The binder covered a surface of a Streptomycetaceae RICIN domain-containing protein formed mostly by loops, where an exposed tryptophan lay among small, polar and charged residues.

Target sequence: HLGAVRDPAVKPKPKPPAPRGTRITGVASGRCLDVAGGRVTDGAKVVLNDCTGTSGRRWEFRPDGTVRTGGYCMDVAWGSTADGALVQIARCSGNPAQTFVLSTQNDLVNPQANKCVDAKDFGTTKGTPIQIWGCGGATNQKWRTR

Starting binder: MTRHEAYLEIYRLLKEEADKRGGLEAYRALSEEAFKANFGVFDPDPPPPTPEQAVRGVREFLKRFREEQ

This is the structural model for those sequences.
Amino acid sequence: HLGAVRDPAVKPKPKPPAPRGTRITGVASGRCLDVAGGRVTDGAKVVLNDCTGTSGRRWEFRPDGTVRTGGYCMDVAWGSTADGALVQIARCSGNPAQTFVLSTQNDLVNPQANKCVDAKDFGTTKGTPIQIWGCGGATNQKWRTR
Amino acid sequence: MTRHEAYLEIYRLLKEEADKRGGLEAYRALSEEAFKANFGVFDPDPPPPTPEQAVRGVREFLKRFREEQ
Repeated sequence: HLGAVRDPAVKPKPKPPAPRGTRITGVASGRCLDVAGGRVTDGAKVVLNDCTGTSGRRWEFRPDGTVRTGGYCMDVAWGSTADGALVQIARCSGNPAQTFVLSTQNDLVNPQANKCVDAKDFGTTKGTPIQIWGCGGATNQKWRTR
Repeated sequence: MTRHEAYLEIYRLLKEEADKRGGLEAYRALSEEAFKANFGVFDPDPPPPTPEQAVRGVREFLKRFREEQ
């Protein structure tokens, strides 16, 4: 926050640019959506991880409905609409498996499946797989951006 | 075949069938049944299918599905 006026002869350093994107934090876990193993490659699984350093991965919600990290899109594996289908990252393709809406109820919804991004089996620990599941309102399906 | 090519082919196969039957609602039903029948998606951390296995599984599902209708 701005404080006292500084001597005009000493220029303040430019602020670093704000990081792109936002962390997506699970309400139940307090953990962040990350990519397993930290490898940003096609087919890499989305998991819960600590919200610090590189594991506090940032995701960009794009106007086309995609949610991106490292140039890849959040993706429901194989375009499945079934409960338990894993959430991964994949090359962005425009396929509806890559469209997600964060609702005002904190559900992260894939409209094609009409299902919610879900921490598997109510898991809260690092490495918990992320899947889609019928929207039930439980906190393992609630997400906030930070 | 690459994972990306398999993904697109699976979507194409299911979408094509769905468009004949009721669009998005049919897509949801077909995709759910194909995935349950062929991938074991509800098992904890199984080895993922190869791209070829995934495409073949969907084709086999659709063949059975059409024969049963």

The binder's first helix lay against target Trp78 and Asn95, its second followed target Gly79 to Ala82, and its third also reached Trp78. All structures and binding effects here were computed, and only experiments could confirm them. Each variant was compared with its parent, the best design up to that point.

## Variant 1

Mutating histidine 4 to asparagine, tyrosine 11 to isoleucine and tyrosine 27 to phenylalanine sharply decreased predicted affinity. The original residues had touched target Arg91, Pro96 and Gly79, respectively. The variant had no reliable docking position, so its contacts could not be read, and the starting design remained the parent.

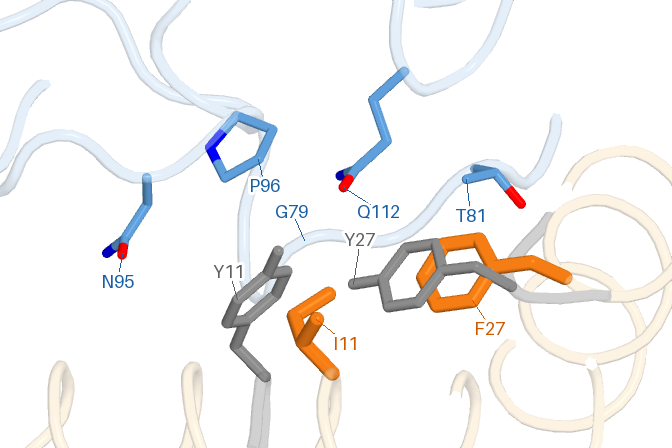
Phe27 and Ile11 near target Gly79, Pro96 and Gln112, with old side chains gray, new ones orange and target residues blue. In every panel, a dashed line is a polar contact in that particular model; the text follows the consensus of the predictions, so the two can differ.

## Variant 2

Tyrosine 27 to histidine with alanine 54 to leucine caused a large decrease in predicted affinity. Binder Ala54 had sat against target Trp78, where leucine may have been too bulky, but the binding mode was unresolved.

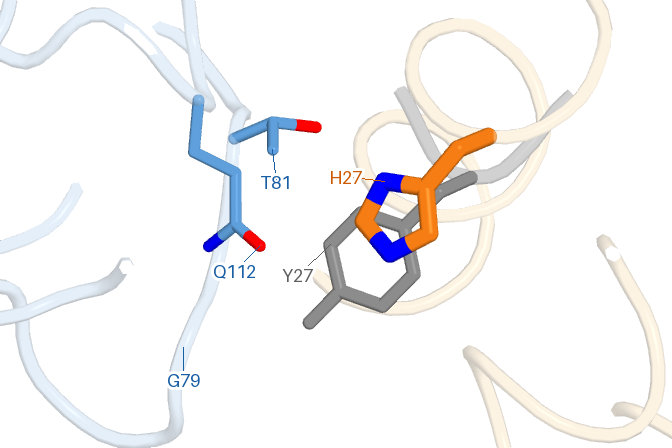
His27, overlaid on the parent's pose, near target Gly79, Thr81 and Gln112.

## Variant 3

Predicted affinity decreased with valine 41 to phenylalanine, proline 44 to lysine and valine 58 to threonine. Only binder Val41 had grazed the target, around Gly84 to Leu86, so the old contacts explained little, and the new placement was uncertain.

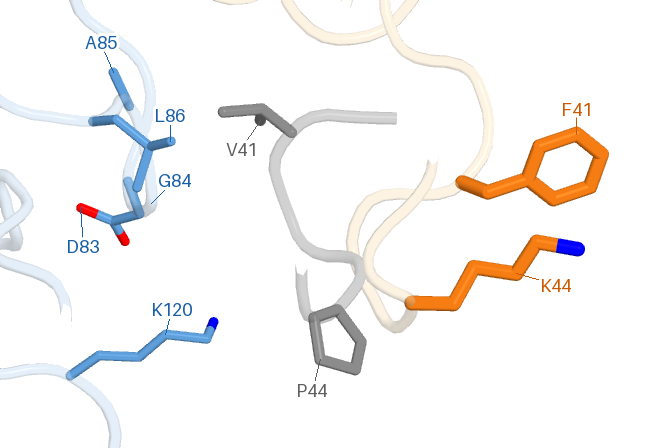
Phe41 and Lys44, overlaid on the parent's pose, near target Gly84, Leu86 and Lys120.

## Variant 4

Isoleucine 10 to threonine plus tyrosine 27 to asparagine greatly decreased predicted affinity. No dependable complex emerged. Smaller, polar side chains plausibly gave up packing, against target Trp78 for the first mutation and Thr81 and Gln112 for the second.

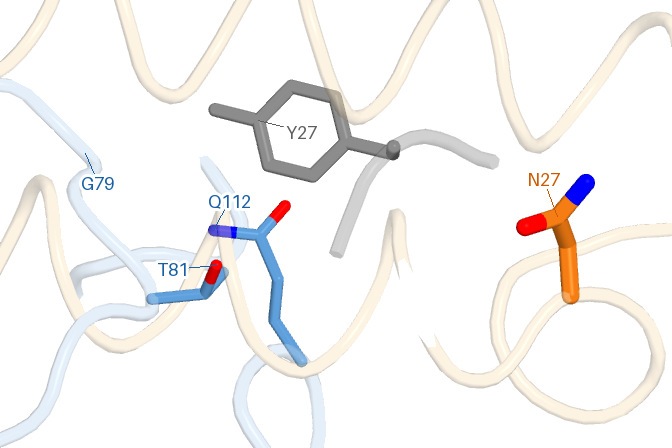
Asn27, overlaid on the parent's pose, near target Gly79, Thr81 and Gln112.

## Variant 5

With glutamate 32 to glutamine, aspartate 45 to glutamate and alanine 54 to leucine, predicted affinity decreased steeply. Neutral glutamine could not keep binder Glu32's salt bridge to target Lys115, and leucine may again have crowded Trp78. The docking was too uncertain to tell.

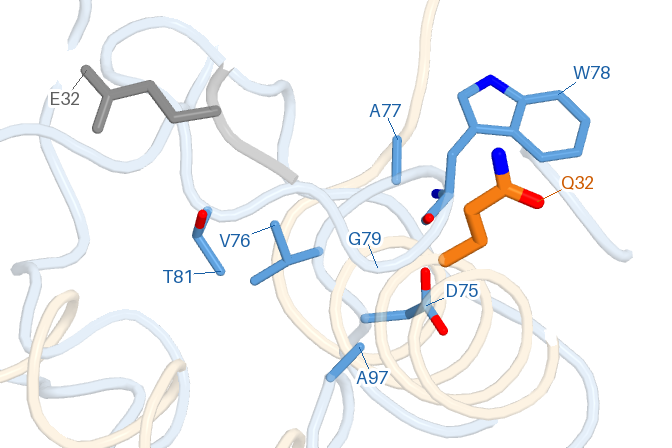
Gln32, overlaid on the parent's pose, with target Trp78, Gly79 and Thr81.

## Variant 6

Arginine 28 to threonine and phenylalanine 42 to tyrosine together produced a large decrease in predicted affinity, with no settled pose. Binder Arg28 had hydrogen-bonded to the backbone of target Pro111 and Gln112, probably beyond threonine's reach. Binder Phe42 had rested on target Gly84 and Trp133.

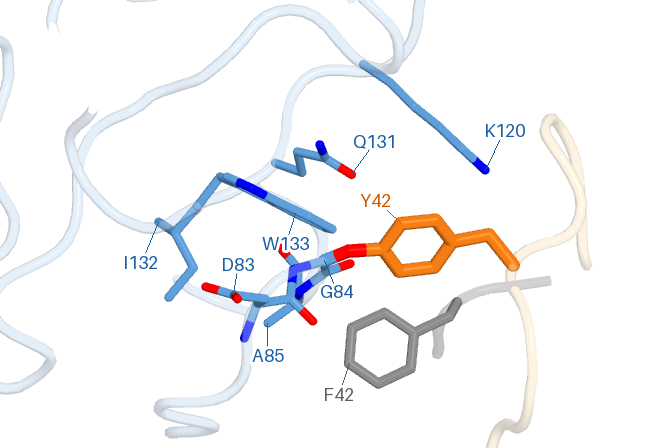
Tyr42 near target Gly84, Lys120 and Trp133.

## Variant 7

Leucine 8 to asparagine with tyrosine 11 to isoleucine decreased predicted affinity and left the placement doubtful. Binder Leu8 had only brushed target Ser93, whereas Tyr11 had covered Asn95 and Pro96, making its ring the likelier loss in this parent.

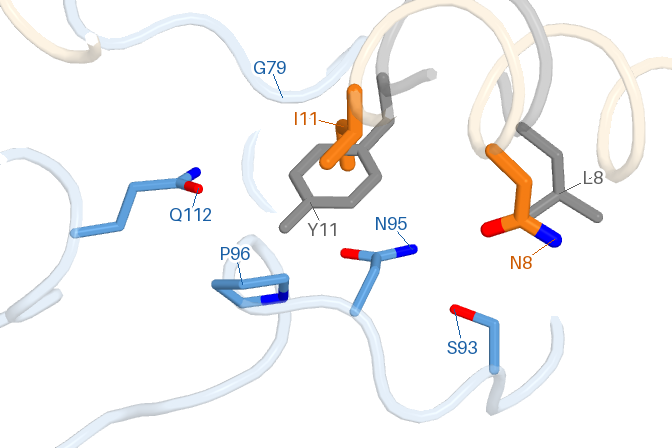
Ile11 and Asn8 near target Ser93, Asn95 and Pro96.

## Variant 8

Predicted affinity decreased greatly for tyrosine 11 to glutamine with arginine 28 to histidine. No trustworthy complex was obtained, perhaps because both the ring against target Pro96 and the long hydrogen-bond donor reaching Pro111 and Gln112 were gone.

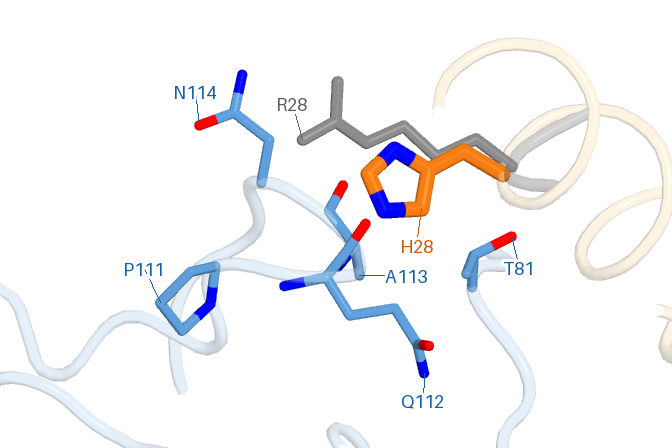
His28, overlaid on the parent's pose, near target Thr81, Pro111 and Gln112.

## Variant 9

Arginine 21 to tyrosine left predicted affinity essentially unchanged. Neither side chain made lasting contact with the target, and the starting design stayed the parent.

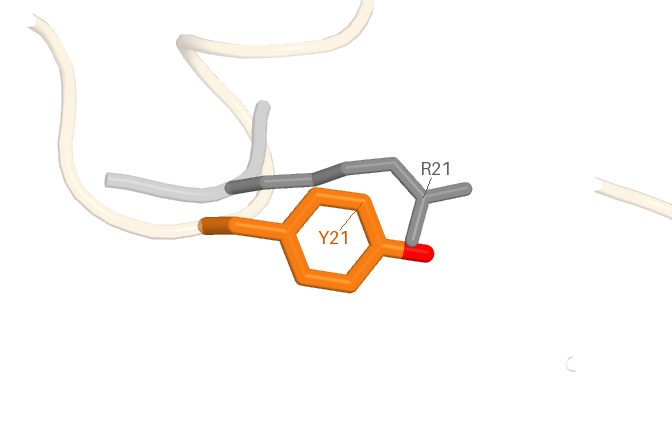
Tyr21, with no target residue close enough to draw.

## Variant 10

Histidine 4 to asparagine with tyrosine 27 to phenylalanine increased predicted affinity, and both were carried forward. Binder Asn4 left target Arg91 to skim Ser93 and Asn95. Binder Phe27 lost the hydrogen bond to target Gly79 but still packed against Thr81 and Gln112, suggesting that the ring mattered more than the hydroxyl. The contacts did not clearly explain the gain. Variant 1 differed only by Ile11, which was therefore costly in that setting.

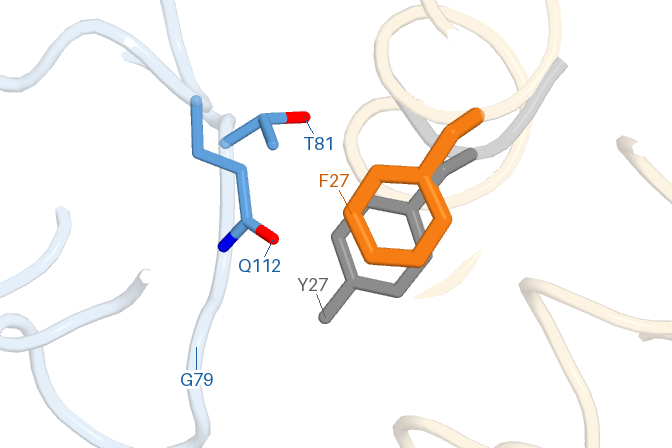
Phe27 near target Gly79, Thr81 and Gln112.

## Variant 11

Phenylalanine 39 to arginine and proline 46 to lysine increased predicted affinity, and both joined the parent. Neither position held a steady target contact before or after. However, binder Pro44 now met target Leu86, and binder Asp45 formed a salt bridge with target Lys120, so the benefit may have come from repositioning their loop.

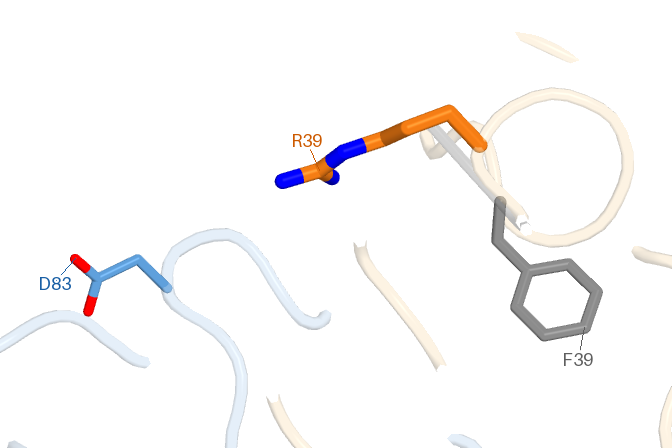
Arg39 near target Asp83.

## Variant 12

Predicted affinity increased with proline 51 to phenylalanine, which was kept. The proline had scarcely reached target Trp78, whereas the phenylalanine packed against it. An exposed tryptophan offers a broad nonpolar face, and covering more of it probably accounted for the gain.

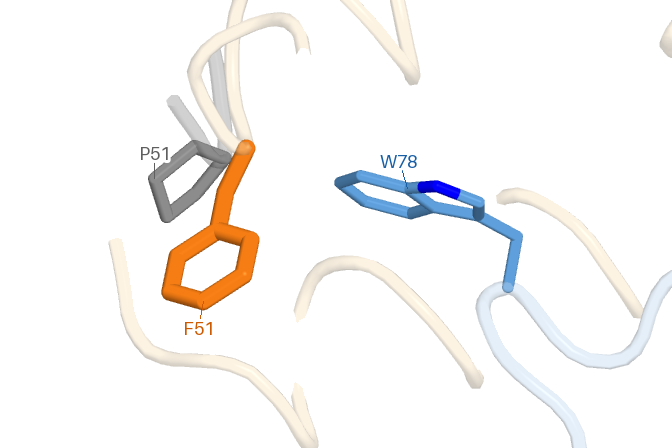
Phe51 beside target Trp78.

## Variant 13

Tyrosine 7 to lysine, tyrosine 11 to isoleucine and glycine 57 to alanine gave a large increase in predicted affinity, and this variant became the parent. Binder Tyr7 had hydrogen-bonded to target Gln88 and the Trp78 backbone. Lys7 instead formed a salt bridge with target Asp75 and a hydrogen bond with Asn95, while still lying along Trp78. Binder Ile11 kept the contact with target Pro96 and added Gly79. Ala57 made no steady contact but may have stabilized its helix.

No single mutation could be credited, although Ile11's earlier cost suggested that its effect depended on neighbors such as Lys7.

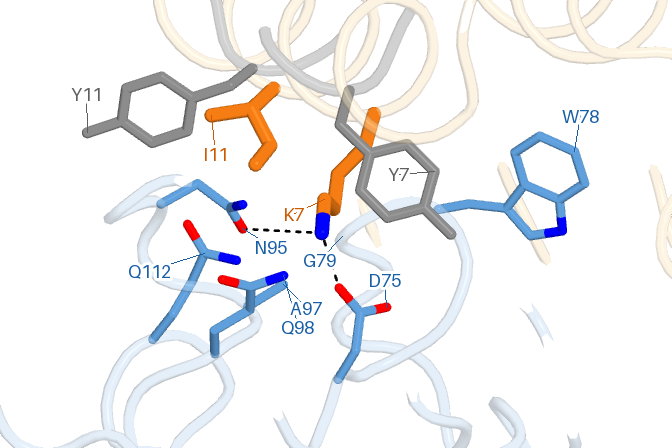
Lys7 and Ile11 near target Asp75, Trp78, Gly79 and Asn95.

## Variant 14

Phenylalanine 27 to aspartate with arginine 28 to threonine strongly decreased predicted affinity, leaving no credible pose. Both shorter side chains probably withdrew from target Gln112, which the ring had packed against and the arginine had hydrogen-bonded.

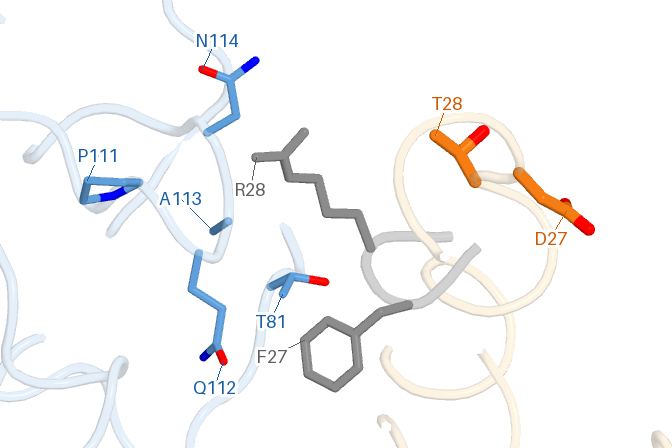
Asp27 and Thr28, overlaid on the parent's pose, near target Thr81, Pro111 and Gln112.

## Variant 15

Arginine 3 to tyrosine, isoleucine 11 to tryptophan and phenylalanine 35 to tryptophan decreased predicted affinity. Binder Tyr3 hydrogen-bonded to target Asp75 and Gln88, Trp11 did so to Gln112, and Trp35 added packing on Ala82 and Ala85. These gains apparently did not offset losing binder Arg3's salt bridge to target Asp42, Lys7's hydrogen bond to Asn95 and Ile10's contact with Trp78.

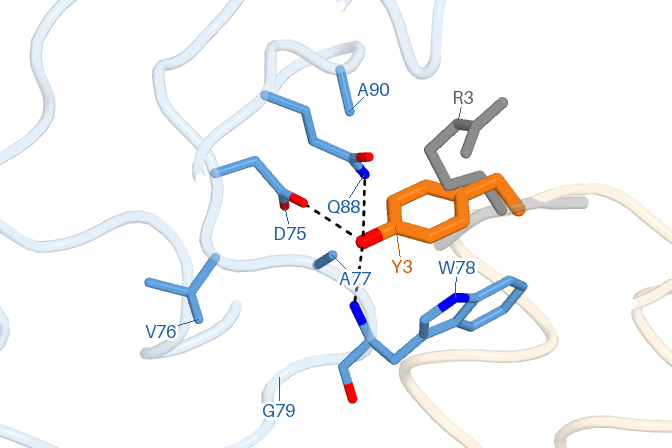
Tyr3 near target Asp75, Trp78 and Gln88.

## Variant 16

Arginine 28 to tyrosine alone caused a large decrease in predicted affinity, and the docking became unreliable. Like threonine and histidine, tyrosine presumably could not reproduce arginine's long, flexible reach to the backbone of target Pro111 and Gln112.

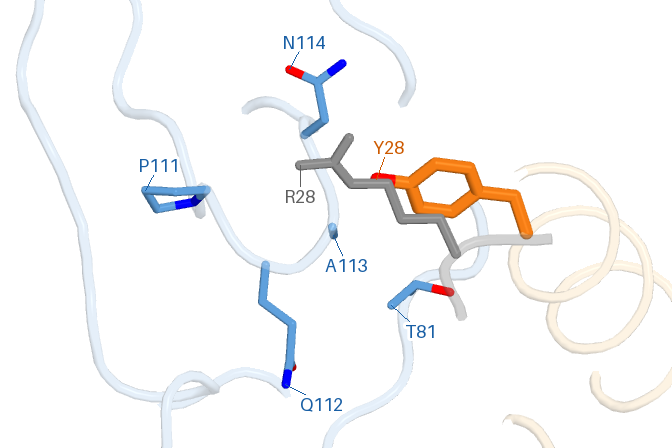
Tyr28, overlaid on the parent's pose, near target Pro111, Gln112 and Asn114.

## What the target favored

Variant 13 was the best design overall, with a confidently modelled interface and much higher predicted affinity than the start. It carried Asn4, Lys7, Ile11, Phe27, Arg39, Lys46, Phe51 and Ala57.

Final binder: MTRNEAKLEIIRLLKEEADKRGGLEAFRALSEEAFKANRGVFDPDKPPPTFEQAVRAVREFLKRFREEQ

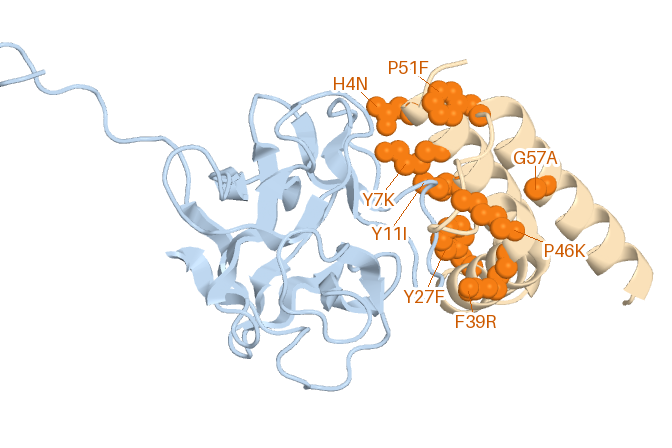
The final complex, with the target pale blue, the binder pale orange and mutated side chains as orange spheres.

The predictions favored surrounding target Trp78 with nonpolar side chains, supplied by binder Ile10, Phe35, Phe42, Phe51 and a small Ala54. They also favored a phenyl ring at binder position 27 against target Thr81 and Gln112, and arginine at 28 to bond with the adjacent target backbone. Around this core, the best design matched charges: binder Arg3 and Lys7 paired with target Asp42 and Asp75, and binder Glu32 and Asp45 with target Lys115 and Lys120.

The clearest change to avoid was replacing binder Arg28. Smaller polar residues at 27, leucine at 54 and a set of larger aromatics at 3, 11 and 35 also fared poorly, though only in combinations. Isoleucine at 11 was favored only when it arrived with Lys7 and Ala57.